The target was the Activator of Hsp90 ATPase homolog 1-like protein from the Chryseobacterium group.

Target sequence: METIKIDITILAPASKVWELYTQSAHIAKWNVVDNRWKCGASNVDFREGGEFKNTMSLKDGSYSFDYAGTFESIVPGQKIIYRTKDGRTVVVDFETIDPTTTRISQDIEPDKLNSFESQRQEYYNILNNFHKYVENH

Starting minibinder: GQSTAQLMKIVELMKAAENPKVKEFLRSVKDRVVNAPNDSAILEKLIEDLKRESREAMDSLGPGFFDKEILRQVVEVAEEMQKINAQ

Co-folded model of the target and the binder:
Amino acid sequence: METIKIDITILAPASKVWELYTQSAHIAKWNVVDNRWKCGASNVDFREGGEFKNTMSLKDGSYSFDYAGTFESIVPGQKIIYRTKDGRTVVVDFETIDPTTTRISQDIEPDKLNSFESQRQEYYNILNNFHKYVENH
Amino acid sequence: GQSTAQLMKIVELMKAAENPKVKEFLRSVKDRVVNAPNDSAILEKLIEDLKRESREAMDSLGPGFFDKEILRQVVEVAEEMQKINAQ
Repeated sequence: METIKIDITILAPASKVWELYTQSAHIAKWNVVDNRWKCGASNVDFREGGEFKNTMSLKDGSYSFDYAGTFESIVPGQKIIYRTKDGRTVVVDFETIDPTTTRISQDIEPDKLNSFESQRQEYYNILNNFHKYVENH
Repeated sequence: GQSTAQLMKIVELMKAAENPKVKEFLRSVKDRVVNAPNDSAILEKLIEDLKRESREAMDSLGPGFFDKEILRQVVEVAEEMQKINAQ
């Protein structure tokens, strides 16, 4: 089955990229598709077998849902594999290009209700928000 | 983030609906879509249920033309989901 494959190169050390990606206080600030949404809460038990729950809320107050899942594998500073509550696998890789440059890549099992391209664009928008967030910290 | 394209279509229809029972139905639709396992057979049954329930809701409305159109558009979203799930 074809997966969504996206990546972005960030001018920051791998340790910083890892920290800003994995801590709930940071996740709550960058983890949105676009400016209609906010992440109202992020709860992360960052360990293998641990659960995460990111509450996604429309800013106008009309709807809120939880993006949740379980961490299946964590290779510190290098790789995270998690499974979403609806049963999709996501692989996140952190590659040190040099001491000040990191490539973050995602391999995402698509859902069966939204087009492949619309999903790819949404996940890329979130990854790009993360990139901008790292630049400002 | 979970993909929101189809979800947002339903959210906008819910906001546009005037009948409180239609709004509550659409909230239920959104919650079922968000929480469904990503399995083609489970999703096919969900989609068929959504189409049937939407048509039943349309049939239960009196001359409330506006919310009938809202529900017709829900059926269209479900048909698009069905097309994608069949790929």

All structures, and every verdict on whether a substitution helped, hurt or made no difference, were computed rather than measured.

The first round made I84T in binder helix 4, where isoleucine rested against target L113 and N114. Benchmarked against the starting design, the variant ranked far lower for predicted binding. No reliable bound arrangement emerged, so the reason is uncertain, but threonine may have been too small and polar to cover this loop.

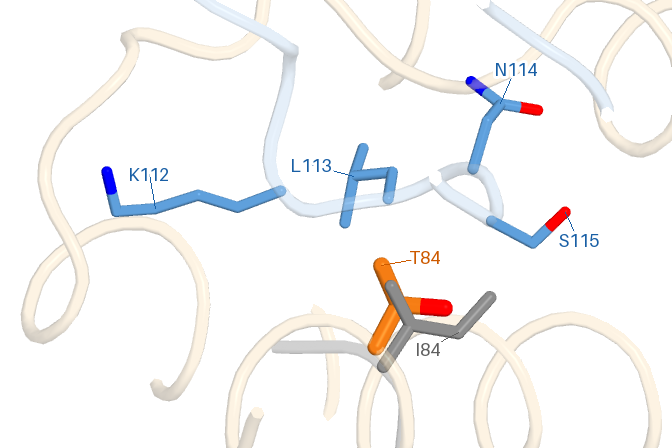
I84T laid onto the earlier pose, with the old side chain gray, the new one orange and target K112, L113, N114 and S115 blue. Here and below, any dashes link polar atoms that lie close in one sampled model; the text follows the consensus of the predictions, so the two can differ.

Q2P altered the binder's N-terminal loop, where glutamine lay against target Y67 and hydrogen-bonded to D86. Modeling suggested that the binder lost much of its affinity. Again the variant could not be placed with confidence. Proline cannot donate a hydrogen bond and restricts the backbone, and either property could have mattered.

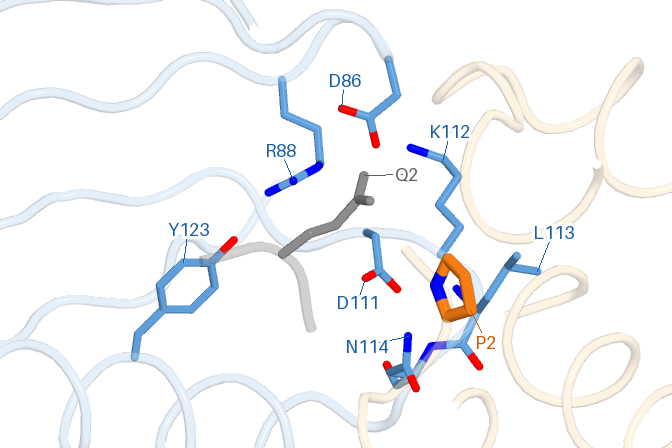
Q2P laid onto the earlier pose, near target D86, R88, K112 and Y123.

A5S fell at the start of binder helix 1, where the alanine backbone hydrogen-bonded to target E122. Upon this substitution, the complex was predicted to form more readily, and the variant became the parent. Serine only grazed target N114, S118 and E122. A small hydroxyl may suit those polar surroundings, but the contacts did not explain the gain.

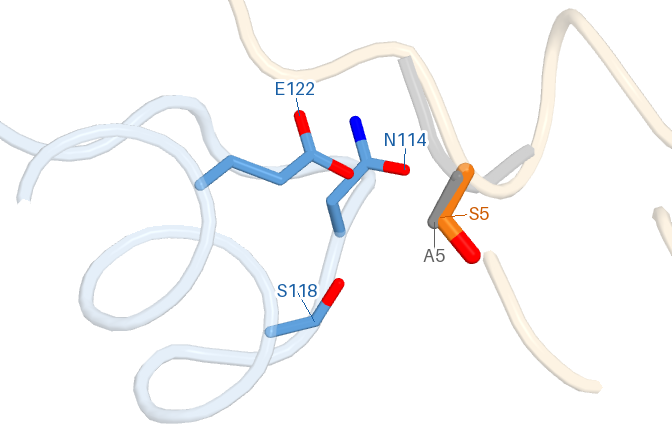
A5S with target N114, S118 and E122.

G1M replaced the binder's first residue, which had no stable target contact in the parent. Against that parent, the variant ranked higher for predicted binding and was carried forward. Methionine made only glancing contact with target Y67 and R88. Its flexible, nonpolar side chain may have offered surface to bury, although this pose gave little evidence of it.

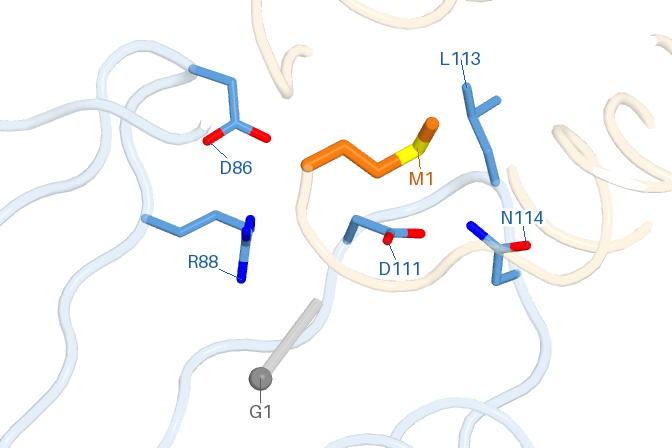
G1M, with the old binder laid onto the new pose, near target D86, R88, D111, L113 and N114.

K15Q changed a lysine in binder helix 1 that formed a salt bridge with target D60 and leaned on S62. Modeling pointed to a large loss of affinity, and the parent stood. Glutamine hydrogen-bonded to S62, but the salt bridge was gone, as was the contact of binder M8 with target R36. A neutral hydrogen bond apparently could not replace the charge pair.

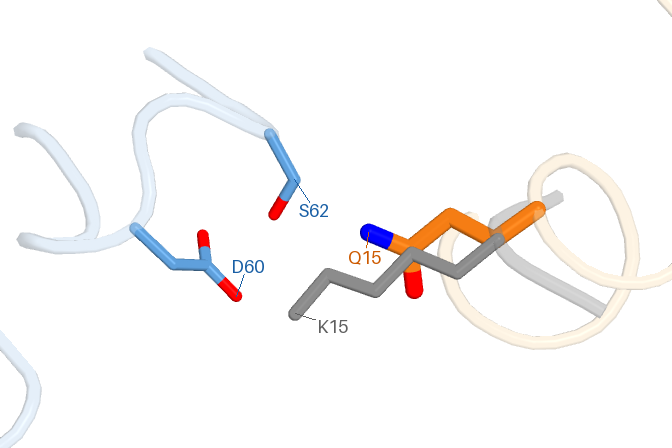
K15Q with target D60 and S62.

Q6Y, also in helix 1, replaced a glutamine that hydrogen-bonded to the backbone of target L113 and met N114 through packing and its own backbone. With this substitution, the complex was predicted to form far less readily. Tyrosine kept the N114 contacts but not the bond to L113. Binder T4 also parted from target W37, and binder S5 lost its backbone bond to target E122, suggesting that the ring displaced the neighboring segment.

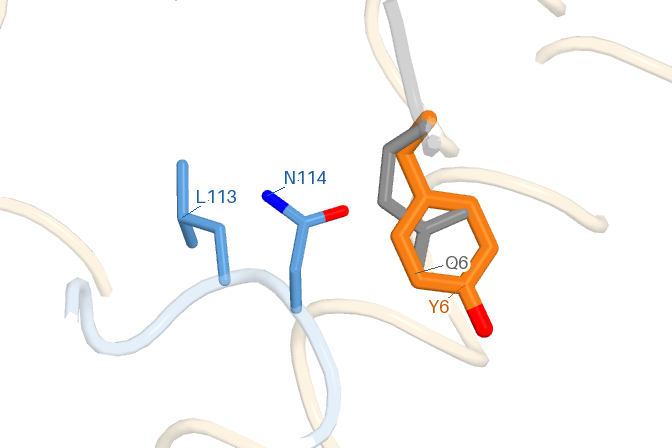
Q6Y with target L113 and N114.

The next round made L43F in binder helix 3, where leucine nestled against target K112 and L113. Compared with the parent, the variant ranked lower for computed binding. Phenylalanine touched the same residues, so the contacts left the loss unexplained; a flat ring may simply have fitted less well than a branched chain.

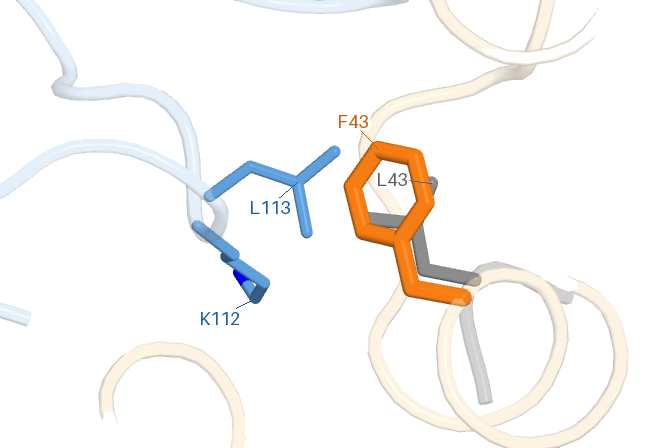
L43F with target K112 and L113.

I47E, in the same helix, replaced an isoleucine that only brushed target L113. Modeling suggested that affinity fell sharply. Glutamate brushed L113 too, while binder N38 no longer packed against target K112. A charge in a probably nonpolar part of the binder may have disturbed the support behind the interface.

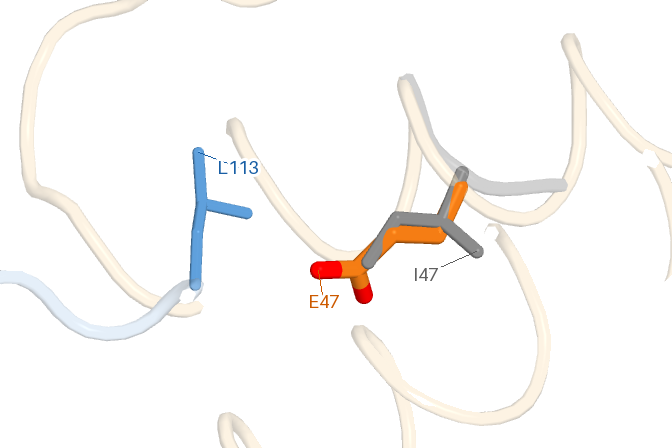
I47E with target L113.

N38F altered the binder loop preceding helix 3. Asparagine sat among target D86, R88, D111 and K112, shared a backbone-to-backbone hydrogen bond with D86, and bonded to the backbone of P110 and K112. Upon the substitution, the complex was expected to form far less readily. Phenylalanine kept the D86 bond and contacted the target's M1, G87, R88, E109 and K112, while binder S40 and I84 also reached K112. These additions apparently did not repay the lost bonds to the P110 and K112 backbone, which a phenyl ring cannot make.

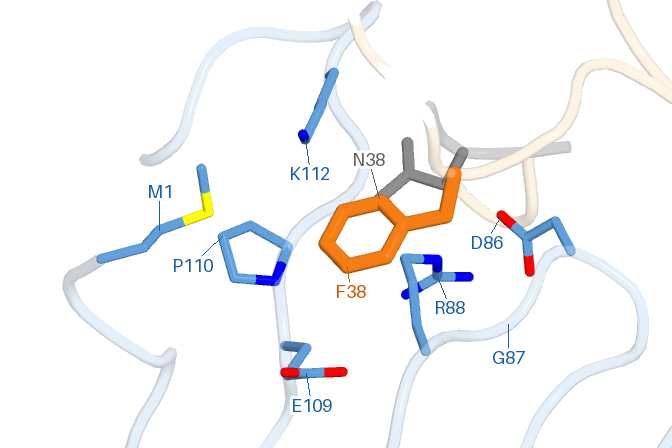
N38F with target M1, D86, G87, R88, E109, P110 and K112.

N38H placed histidine at the same site, where the parent's asparagine linked target D86, P110 and K112. Set against the parent, this variant ranked lower for predicted binding. Histidine retained the D86 backbone bond, lay against R88, D111 and K112, and hydrogen-bonded to target E109. Yet it too missed the backbone of P110 and K112, suggesting that the site favored the amide's particular geometry over polarity alone.

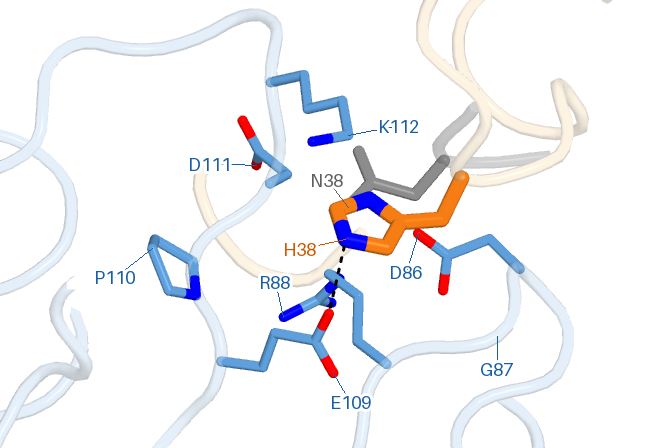
N38H with target D86, R88, E109, P110, D111 and K112.

I84Y returned to the helix 4 isoleucine, which now touched target L113, N114 and S115. Modeling suggested that the binder roughly retained its affinity, and the parent was kept. Tyrosine covered the same residues, although binder M8 lost touch with target R36. Taken with threonine, this implied a need for bulk more than for an exact shape.

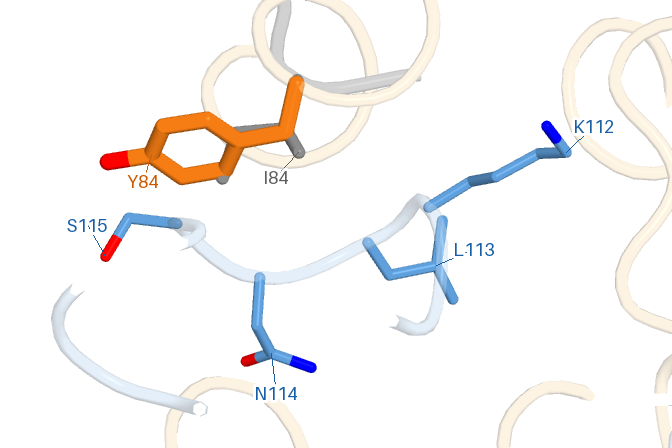
I84Y with target K112, L113, N114 and S115.

M8Y replaced a methionine in binder helix 1 that lay across target R36, W37 and L58. The complex was predicted to form about as readily, and methionine stayed. Tyrosine contacted R36 and L58 but not W37, so its broad ring may have compensated for the missing contact.

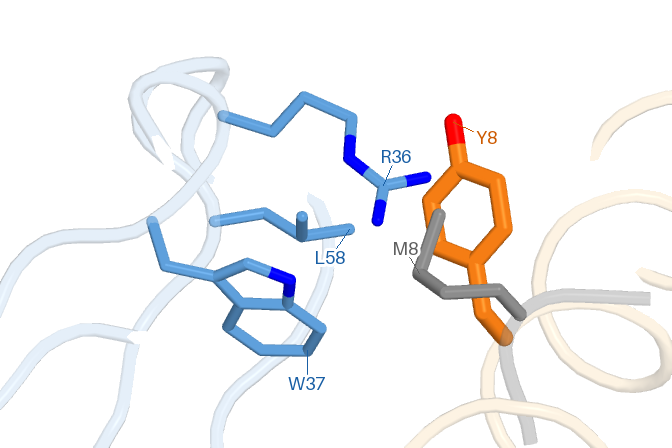
M8Y with target R36, W37 and L58.

K30A shortened a lysine in binder helix 2 that leaned against target Y63. Benchmarked against the parent, the variant ranked far higher for predicted binding and became the new parent. Alanine still touched Y63, and the backbones of binder A30 and D31 now hydrogen-bonded to it. Binder R27 gained a bond to the backbone of target S62, and binder L7 reached target W37. Removing the long side chain probably let the helix settle closer to the target loop.

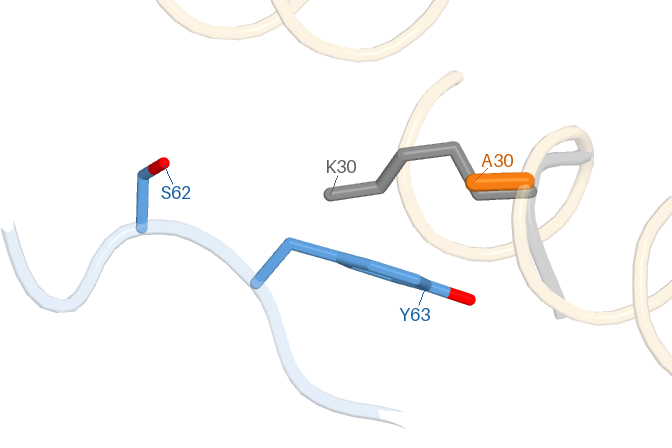
K30A with target S62 and Y63.

R27E reversed the charge of that helix 2 arginine, the partner of the target S62 backbone. In the model, the binder retained about the same affinity, and the substitution was not kept. Glutamate lost the bond and only skimmed target Y63, against which binder D31 now packed. Neither the bond nor the positive charge seemed essential.

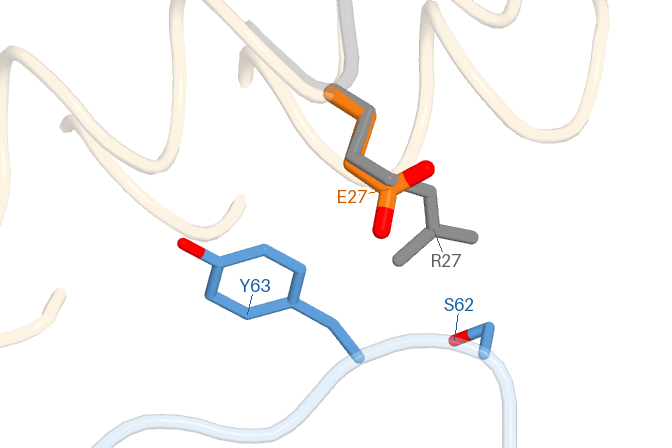
R27E with target S62 and Y63.

A30F enlarged the binder alanine that touched target Y63 and bonded to it through the backbone. Upon this change, the complex was predicted to form less readily. Phenylalanine contacted Y63 without the hydrogen bond. Binder T4, V11 and M14 gained contacts with target F65, L58 and Y63, respectively, but binder Q2 lost F65, and binder L7 lost W37 and Y63. Bulk here probably prevented the close approach that alanine allowed.

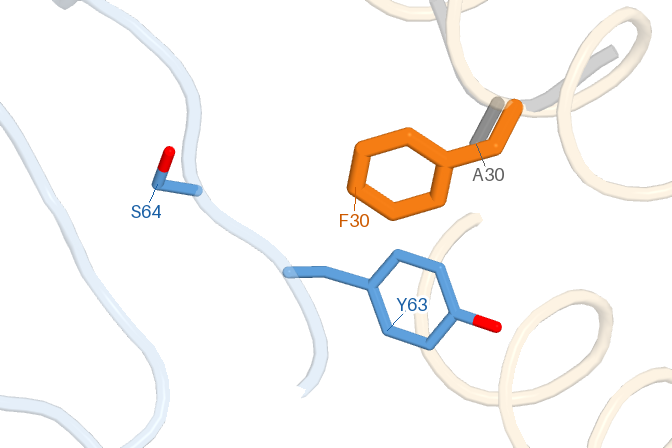
A30F with target Y63 and S64.

R27L put a nonpolar side chain in place of the binder arginine bonded to the backbone of target S62. The variant ranked about equally with the parent for predicted binding, and arginine stayed. Leucine and binder D31 both settled against target Y63. With positive, negative and nonpolar residues faring alike, position 27 appeared permissive.

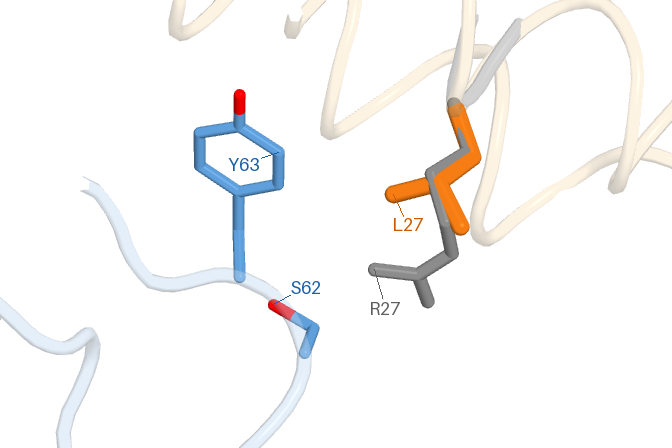
R27L with target S62 and Y63.

V33S changed a valine in binder helix 2 that had only marginal contact with target L113. Modeling suggested that affinity was largely preserved, and the parent remained. Serine was equally marginal, while binder M1 gained contact with target Y67 and binder A30 lost its backbone bond to target Y63. That bond alone was therefore unlikely to explain the benefit of K30A.

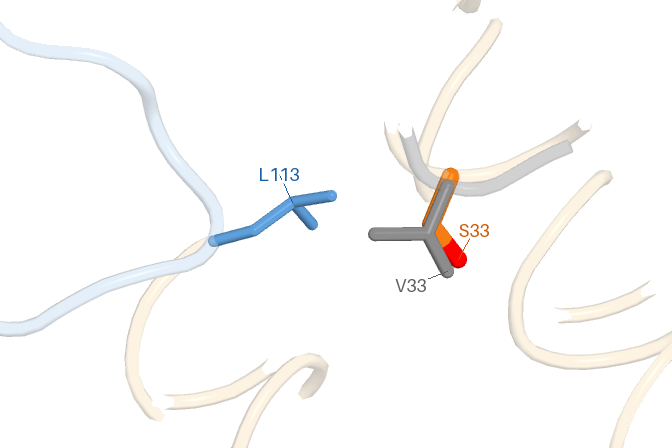
V33S with target L113.

S5N replaced the helix 1 serine, whose backbone hydrogen-bonded to target N114 and E122 in the parent. The complex was computed to form about as readily, and serine was kept. Asparagine lacked those bonds but rested against target S118, possibly an even trade.

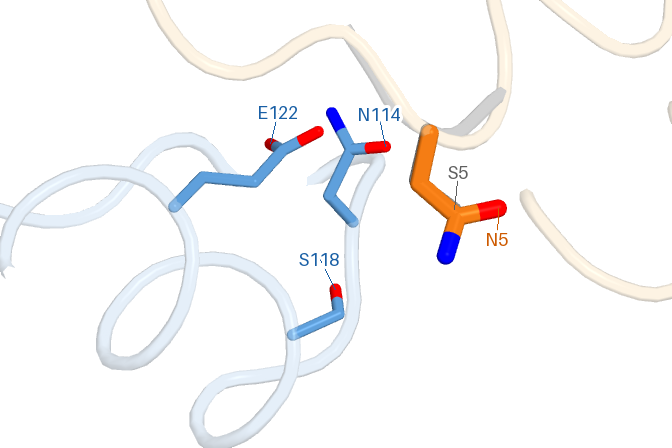
S5N with target N114, S118 and E122.

The best design carried G1M, A5S and K30A. It ranked far above the start for predicted binding, and its interface was modeled with confidence.

Final sequence: MQSTSQLMKIVELMKAAENPKVKEFLRSVADRVVNAPNDSAILEKLIEDLKRESREAMDSLGPGFFDKEILRQVVEVAEEMQKINAQ

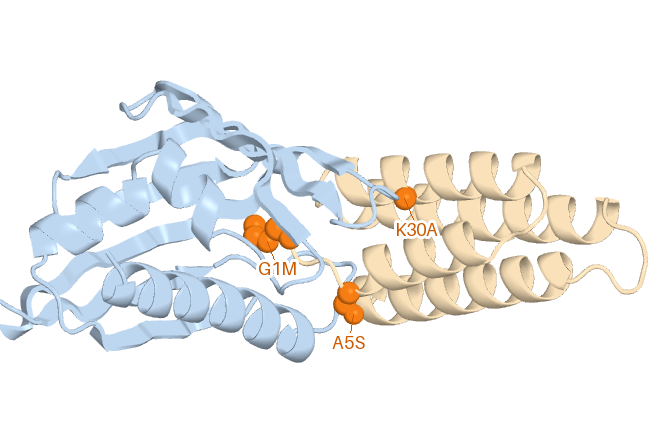
The whole final complex, with the target pale blue, the binder pale orange and the side chains that differ from the start as orange spheres.

The predictions favored a binder that covered the target's aromatic patch at W37, Y63 and F65 with nonpolar side chains, here L7, M8, V11 and V34, and kept position 30 small beside Y63. Methionine was preferred to glycine at binder position 1, and in the final model it lay against target V33, W37, M56 and I126. Along the target loop from K112 to S115, the models favored leucine at binder position 43 and a sizable residue, isoleucine or tyrosine, at 84, with a nonpolar residue at 47 nearby.

The favored polar contacts were specific: binder K15 for the charge of target D60, and the amides of binder Q6 and N38 for the target backbone at L113, P110 and K112. Binder position 5 accepted serine or asparagine, while 8, 27 and 33 tolerated the substitutions tried. The predictions argued against rings at binder positions 6, 30, 38 and 43, proline at 2, glutamate at 47, threonine at 84 and loss of the positive charge at 15.